# A minibinder against a LacI family regulator

Our target was a LacI family DNA-binding transcriptional regulator from Rhodobacterales.

Target sequence: MTGIRALADSLNISIGTVSRALNNKPGVNEETRARVLEMALRTGYVANAAGRNLRKGMTQTIGLMMGTGHGATAGGDNFFMAVTDAMQKAMQTEGVDLVLLPCHSEMDPLDFLRRTLTRGTIDGIILTATKVQDPRIALLRDARMPFMTLGRSATPGDYLWMDLDFESAAGQAVAHLAELGHRRIAVGIPAGDANLSQLYRHGWKRAMTELGLPTGDDLIFAENGSEEGGALVAAQVVKAADRPTAMLMCSEPMISGFYGGLINNGLRPGPDISVIGFRQSPLLRHLAPPISCFDINLDQLGQRMAHAILTLVYEPSAPDPQPEIMPISFIVTASVQPPAKSAAT

Starting binder: STFERLMEVAREVARQPDLTPQQIQLLVIAARLIFDRIDTPDSFEAIIAVASRVLQEDPRNFDASAVLADAMEKNGQRSMAAFVRQIADRARR

Predicted starting complex, target first:
């Protein structure tokens, strides 16, 4: 190919220097390497090597699709690490690798998936951060690509998913608080179109309604899923004319910010405003009082997800794996107390 | 600078609908060099975009995963950086 000679000539350097720069070999200063790379990328340099883009049958690879924006990391930091660690261990025993498919915020998620399907590098796909209506699900079903979701969706169709029990968690929390005499029980959710937020709010609203308790919009707080978002919810609660006496939150960073926001405004989590979280997390173990929440086995979740997707992809003669909701166990602490008398009047 | 011009062309090439295997390798090398020489929020976002595109084409590219995680860490995304490194390290074996 005449590409490398043309690069060398246009840059007035030796072919050897160009070759070392393009192959990331030592012996080229960084300025020269940058000049070579810029010219090669700009001119569409093609090496004299036969490239094969063909993919043979199965690749023994499962892809996990995730966004790369700041919002994509808004959840608890150890959740995805714990679940994927368990998945990778279980998949490894079957000779299958889990790889990340990062979708940059500038990329259309559907175009991303279409290109992934065309490349043939993945035997199956795991979706996260499912939306109430999630067009990724329809696309993967139409393409007959094996997939599952972590998180439910209202998107039509029969597809594999696993989820946490957001509805039952919210319902159990409301029921417990109502038994203690709470009436104005608020719910705090991450803003946006994530389906988990809708499930959590639905569970809260159903339980409040069944118990004859208020369900007005002044009890629903939506902010970003960060510590700053939780602090903003606390500020809104502090300023409320008819202040809720309890708060349910499903986001661990928001819980942390909510605690801090209450304390910074002279209110005590528990005695002044009862707080119930969702998942027990090392991130929250330093809260005082400890947060009332639900025990969820993330190792088991990852193992079950791995077994389900591996069966779906590699065992087509086996019965199809069924969607599951992980069981939860409520843990009550001093973050929950009877309502404060002054807030009731 | 030469490094800023490299960053601009790498970002542009990463957006093309089709990439050759050679372009994918050049983008990986470019991403690392940009990371080493430009220390701005824009450069970290450019590296994230470029490395993400490489992983779309070559999900087992460890060098792309490493520079993605490094850029995410500098971009204030420490949890995602740790997650990217965890997956890449296990898949490498």
């Amino acid at each position: 190919m005449t590409g490398i000679r043309a690069l060398a000539d246009s840059l007035n350097i030796s072919i050897g220097t160009v070759s070392r720069a393009l192959n990331n070999k030592p012996g080229v200063n960084e300025e020269t390497r940058a000049r070579v790379l810029e010219m090669a990328l700009r001119t569409g340099y093609v090496a004299n090597a036969a490239g094969r883009n063909l993919r043979k049958g199965m690749t023994q690879t499962i892809g996990l699709m995730m966004g790369t924006g700041h919002g994509a990391t808004a959840g608890g930091d150890n959740f995805f690490m714990a679940v994927t660690d368990a998945m990778q261990k279980a998949m490894q025993t079957e000779g299958v690798d889990l790889v990340l498919l990062p979708c940059h915020s500038e990329m259309d998620p559907l175009d991303f998936l279409r290109r992934t399907l065309t490349r043939g590098t993945i035997d199956g796909i795991i979706l996260t951060a499912t939306k109430v209506q999630d067009p990724r699900i329809a696309l993967l079903r139409d393409a007959r690509m094996p997939f599952m979701t972590l998180g439910r969706s209202a998107t039509p169709g029969d597809y594999l998913w696993m989820d946490l029990d957001f509805e039952s968690a919210a319902g159990q929390a409301v029921a417990h608080l109502a038994e203690l005499g709470h009436r104005r029980i608020a719910v705090g959710i991450p803003a946006g179109d994530a389906n988990l937020s809708q499930l959590y709010r639905h569970g809260w609203k159903r339980a409040m309604t069944e118990l004859g308790l208020p369900t007005g919009d002044d009890l629903i707080f939506a902010e970003n899923g960060s510590e700053e978002g939780g602090a903003l919810v606390a500020a809104q609660v502090v300023k409320a004319a008819d202040r809720p006496t309890a708060m349910l939150m499903c986001s661990e960073p928001m819980i942390s910010g909510f605690y801090g926001g209450l304390i910074n405004n002279g209110l005590r989590p528990g005695p002044d405003i009862s707080v119930i979280g969702f998942r027990q997390s090392p991130l929250l173990r330093h809260l005082a009082p400890p947060i009332s929440c639900f025990d969820i086995n993330l190792d088991q979740l990852g193992q079950r997800m791995a077994h389900a997707i591996l069966t779906l992809v590699y065992e087509p003669s086996a019965p199809d794996p069924q969607p599951e909701i992980m069981p939860i166990s409520f843990i009550v602490t001093a973050s929950v107390q009877p309502p404060a008398k002054s807030a009731a009047t | 600078s030469t490094f800023e011009r490299l960053m601009e062309v790498a970002r542009e090439v990463a957006r093309q609908p089709d990439l050759t295997p050679q372009q994918i390798q050049l983008l990986v090398i470019a991403a690392r060099l940009i990371f080493d020489r430009i220390d701005t929020p824009d450069s970290f976002e450019a590296i994230i975009a470029v490395a993400s595109r490489v992983l779309q084409e070559d999900p087992r590219n460890f060098d792309a995963s490493a520079v993605l995680a490094d850029a995410m860490e500098k971009n204030g995304q420490r949890s995602m950086a740790a997650f990217v490194r965890q997956i890449a390290d296990r898949a490498r074996r």

Every structure and binding effect here was inferred by computation, not observed in an experiment.

## The target's strands and neighboring helices

Let's begin with Q23K+I87L. The binder's Gln23 grazed target Leu41, while Ile87 rested on target Val99 and Leu100 and hydrogen-bonded through its backbone to Gln88. Predicted binding dropped. The mutant could not be placed reliably, so we could not tell which substitution was responsible.

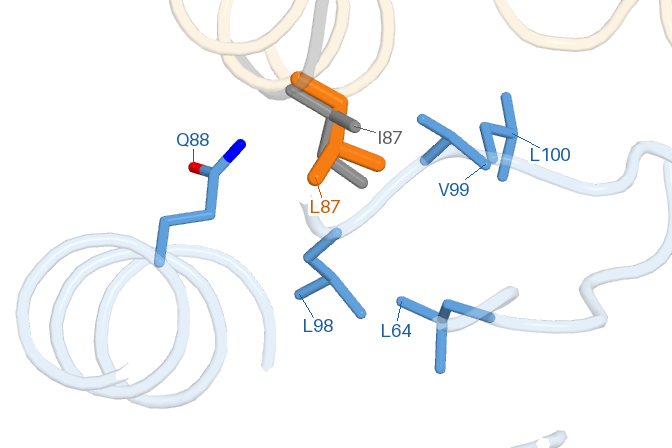
I87L near target Gln88, Val99 and Leu100, with the old side chain gray, the new one orange and the target's residues blue. The close-ups each come from a single predicted structure, whose polar contacts are dashed; the text follows the consensus of the predictions, so the two can differ.

Next came T2P+Q86M. Thr2 hydrogen-bonded to target Glu31 and touched Ala34 and Arg35; Gln86 hydrogen-bonded to target Thr84 and the Met81 backbone. The mutant was predicted to bind more tightly and became the working design. Pro2 touched only Glu31, while Met86 lay across Met81, Thr84 and Asp85. Nonpolar contact may have suited that patch, though proline could also have helped start the binder's first helix.

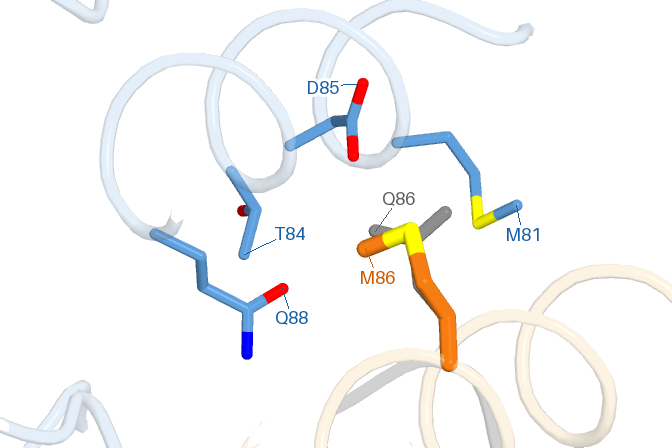
Q86M beside target Met81, Thr84 and Asp85.

In P17S+L68I, the original proline skimmed target Arg115, and the leucine leaned on target Pro102. The pair greatly weakened the modelled interaction, leaving no dependable placement. Serine might have loosened the binder's loop, or isoleucine might have fitted poorly in its helix.

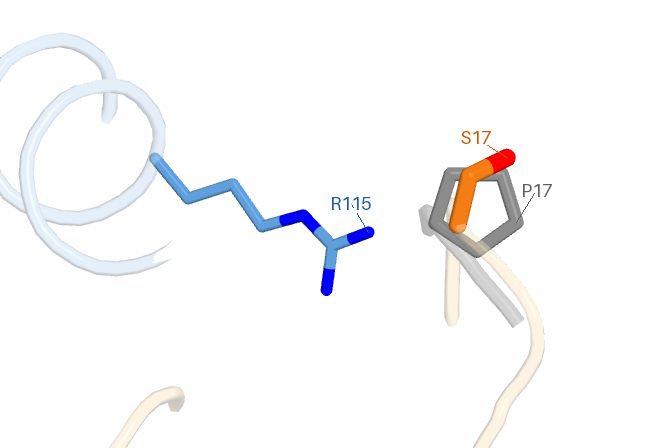
P17S near target Arg115.

L68I+G76A replaced that leucine again, along with a loop glycine that brushed target His70. Predicted binding fell sharply, and the placement was again uncertain. Isoleucine, which branches close to the backbone, was now a suspect, although it was never tested alone.

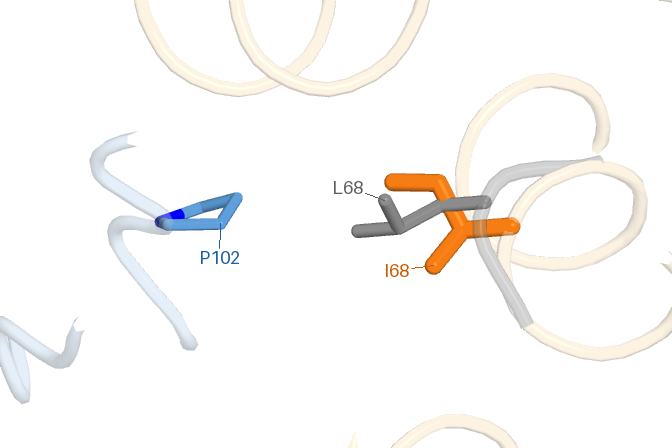
L68I beside target Pro102.

Now consider I87V+A91L. Ile87 touched target Thr84, Val99 and Leu100, while Ala91 scarcely reached Gln88 and the strand from Asp97 to Val99. The computed binding was tighter, and we carried both substitutions forward. Val87 kept the backbone bond to Gln88 and touched Gln88 and Leu100; Leu91 settled against Asp97 and Val99. Together they may have filled this surface more evenly.

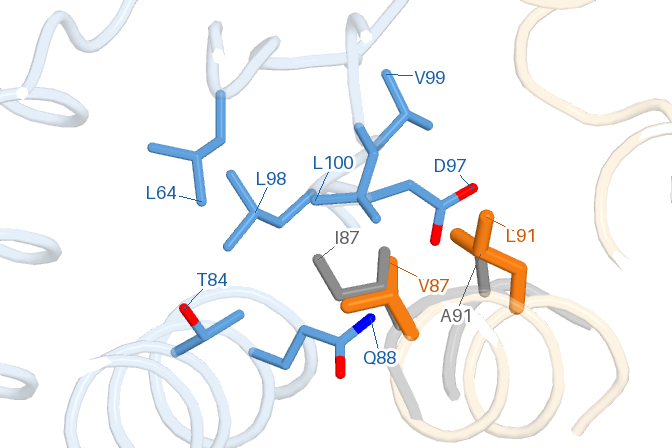
I87V+A91L against target Gln88, Asp97, Val99 and Leu100.

## Target loops and the strand edge

In Q77H+S79E, the original glutamine hydrogen-bonded to the backbones of target Thr68 and Gly69 and touched His70; the serine had no steady partner. This mutant weakened the predicted interaction. His77 made no lasting contact, while Glu79 reached target Gly76. Perhaps a rigid ring could not follow the loop as glutamine had.

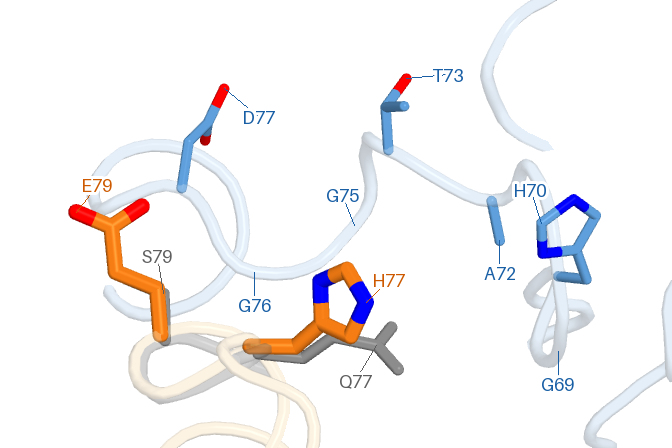
Q77H+S79E beside target Gly69, His70 and Gly76.

E45A+L91F replaced a glutamate hydrogen-bonded to target His104 and the leucine on target Asp97 and Val99. Modelled binding dropped steeply. Ala45 hardly reached His104, while Phe91 kept leucine's partners. The lost bond or an awkward aromatic fit could have contributed, but the contacts did not settle it.

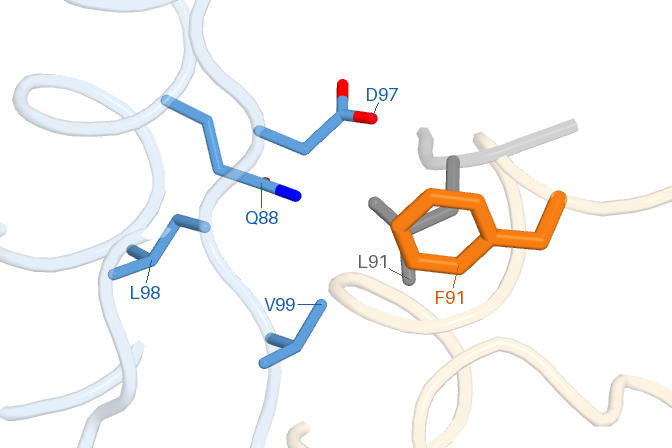
L91F against target Asp97 and Val99.

Then came Q25G+R60T. Gln25 had no steady target contact, whereas Arg60 hydrogen-bonded to target Thr61 and formed a salt bridge with Asp97. Binding was predicted to be far looser, with no trustworthy placement. Threonine cannot supply arginine's charge or reach, and glycine may also have destabilized the binder's second helix.

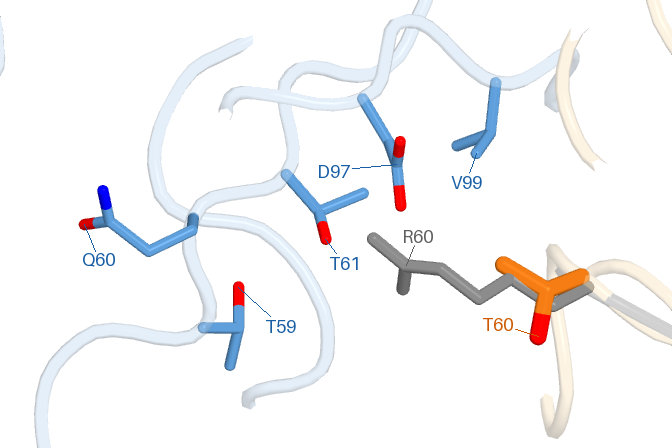
R60T near target Thr61 and Asp97.

With E45R+I48Q we returned to Glu45, bonded to target His104, and Ile48, which touched target Thr68 and His104. The pair greatly weakened the predicted interaction. Arg45 only grazed His104, and Gln48 kept His104 but lost Thr68. Reversed charge or lost nonpolar contact might have been the cost.

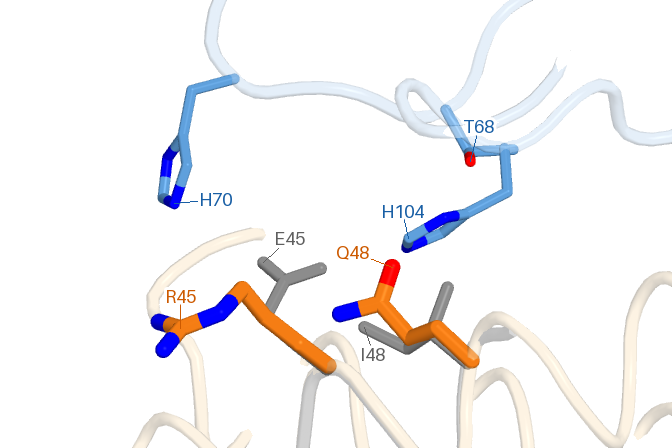
E45R+I48Q near target Thr68 and His104.

## Along the target's helices and around Pro102

In M72F+M86R, the original methionines lay on target Thr68 and on the patch from Met81 to Asp85, respectively. Computed binding stayed about level, so the working design stood. Phe72 kept Thr68; Arg86 kept Met81, lost Thr84 and formed a salt bridge with Asp85. Charge pairing may have offset the lost contact.

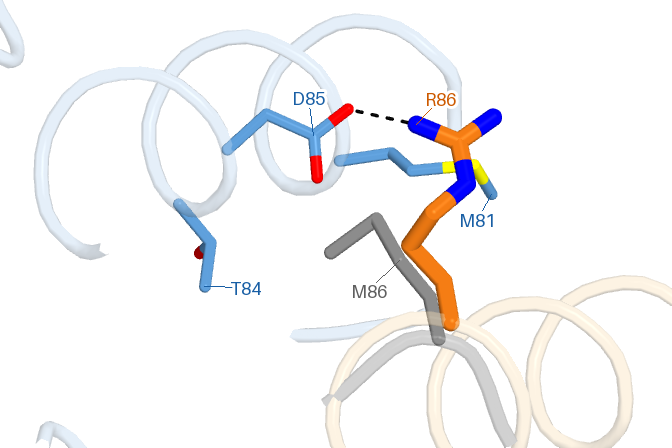
M86R beside target Met81, Thr84 and Asp85.

Take L19Q+Q56F. Leu19's backbone hydrogen-bonded to target Arg52, and Gln56 touched target Phe112, hydrogen-bonding to its backbone and to Thr116. The mutant was predicted to be on par with the working design and was set aside. Gln19 lost its contact, while Phe56 spread across Phe112, Arg115, Thr116 and Arg119, possibly making up in surface what it lacked in hydrogen bonds.

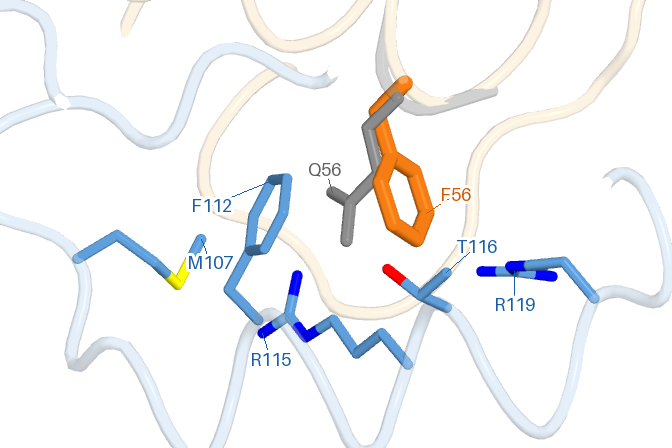
Q56F among target Phe112, Arg115, Thr116 and Arg119.

L26I+L55I changed one leucine touching target Leu22 and Leu41 and another touching Pro102. This left the modelled interaction much as it was, and neither substitution was kept. Both isoleucines retained those partners, and Ile26 added target Leu37. These sites seemed to accept either aliphatic shape.

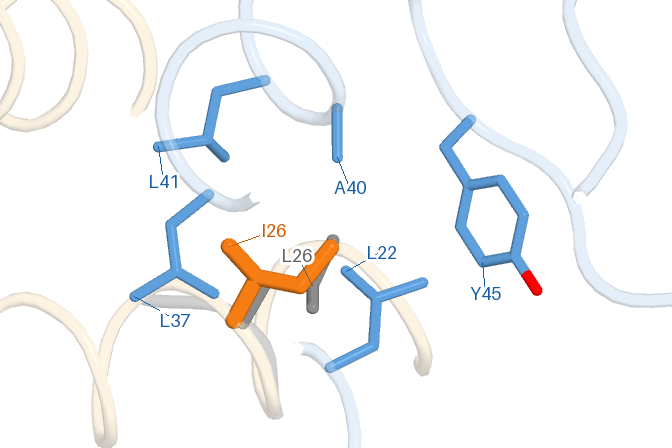
L26I among target Leu22, Leu37 and Leu41.

In I48Y+S52Y, the original isoleucine touched target Thr68 and His104, and the serine sat on Pro102. Predicted binding fell a long way. Tyr48 lost steady contact, while Tyr52 hydrogen-bonded to Thr68 and touched Pro102 and His104. The binder's Ala49 and Leu68 also lost their partners, suggesting that the rings crowded out their neighbors.

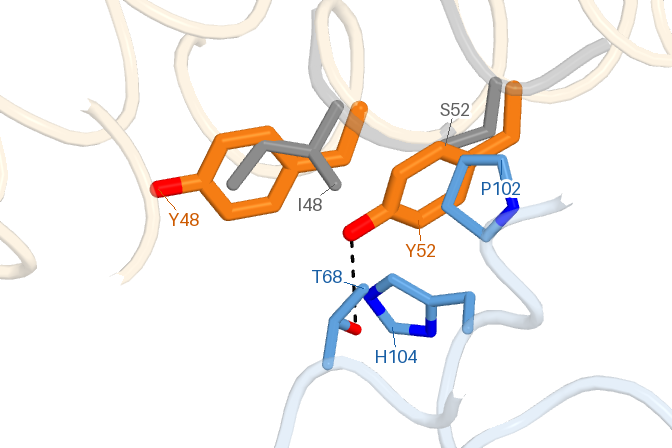
I48Y+S52Y around target Thr68, Pro102 and His104.

Q22R+L91I replaced a glutamine resting on target Ala47 and the leucine on target Asp97 and Val99. The mutant was expected to bind far more loosely. Arg22 hydrogen-bonded to target Asn23 and touched Tyr45, while Ile91 kept only Val99. Leucine's shape may have mattered, though these modest contact changes did not explain so large a fall.

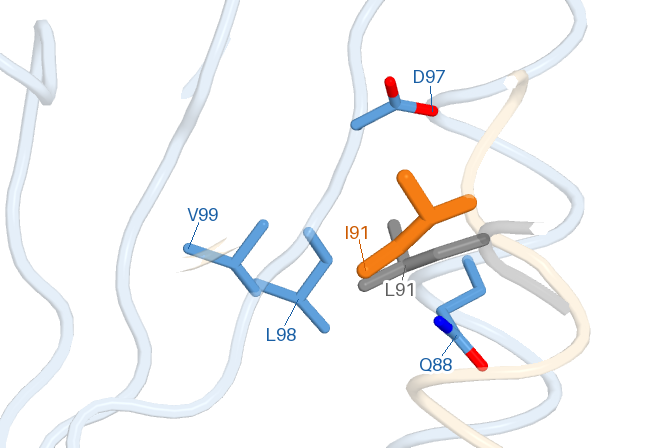
L91I near target Asp97 and Val99.

## Target Arg115, Arg119 and the Leu37 helix

Now to R53D+E57D. Arg53 sat near the like charges of target Arg115 and Arg119, while Glu57 formed a salt bridge with Arg119. The pair strengthened the predicted interaction and joined the working design. Asp53 hydrogen-bonded to target His104 and, through its backbone, to Arg115; Asp57 paired with both arginines. Elsewhere, the binder's Arg11 gained a salt bridge with target Glu106.

Replacing repulsion with attraction was the likely reason, although the substitutions were not separated. Notice that the binder's Glu45 and Ile48 both lost His104 here, so those contacts were apparently dispensable in this setting.

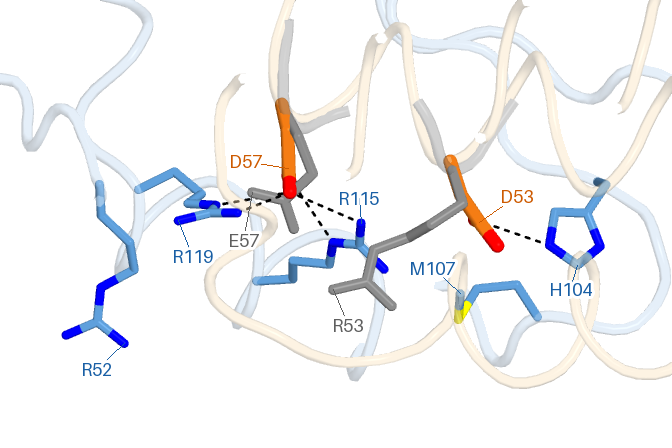
R53D+E57D near target His104, Arg115 and Arg119.

In L6V+P21Q, the original leucine touched target Ala34, Leu37 and Glu38, and the proline leaned on target Arg52. Predicted binding held roughly steady, so we kept the working design. Val6 retained the same partners, while Gln21 merely brushed target Gly51. Small gains and losses nearby may have cancelled.

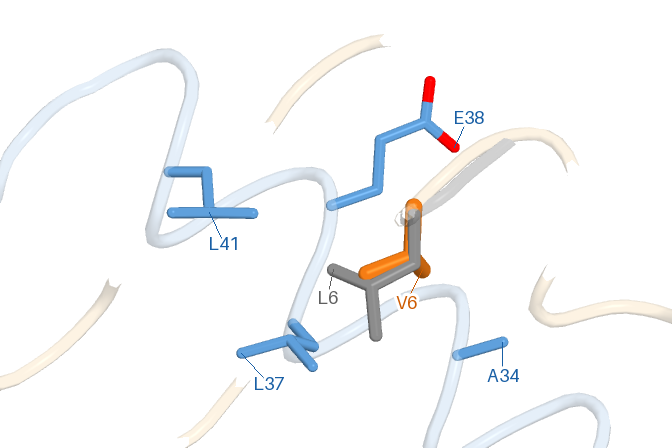
L6V against target Ala34, Leu37 and Glu38.

## What the target wants

The best design overall carried T2P+R53D+E57D+Q86M+I87V+A91L. It was predicted to bind far better than the starting binder, with a confidently modelled interface.

Final binder: SPFERLMEVAREVARQPDLTPQQIQLLVIAARLIFDRIDTPDSFEAIIAVASDVLQDDPRNFDASAVLADAMEKNGQRSMAAFVRMVADRLRR

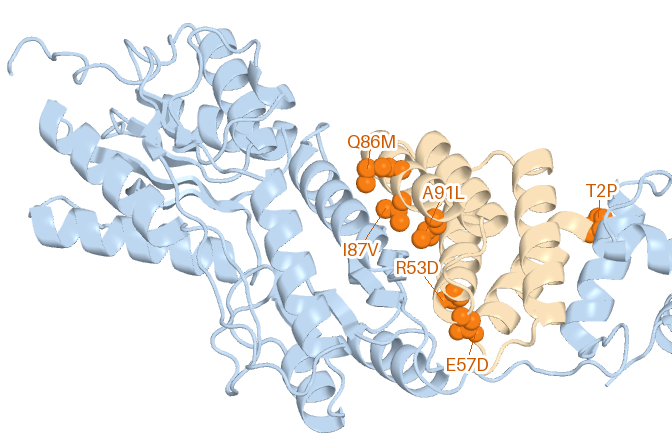
The whole final complex, with the target pale blue, the binder pale orange and the side chains that differ from the start as orange spheres.

So what did the predictions favor? Since substitutions always came in pairs, these preferences remain inferences. Nonpolar side chains carried much of the interface: the binder's Phe3, Leu6, Val9, Leu26 and Leu33 along the target helix from Glu30 to Arg42, and Phe83, Met86, Val87 and Leu91 from target Met81 across to the strand at Val99.

The predictions also favored complementary charge, with aspartates at binder positions 53 and 57 facing target Arg115 and Arg119, and Arg60 facing target Asp97. Around target Thr68 and Pro102, they favored keeping the binder's Ile48, small Ser52, Leu68 and hydrogen-bonding Gln77, with Glu45 nearby. Binder positions 6, 26, 55, 56, 72 and 86 appeared more forgiving.

The features to avoid, on these predictions, were a positive charge at binder position 53, paired tyrosines at 48 and 52, loss of Arg60, isoleucine at 68, and isoleucine or phenylalanine at 91.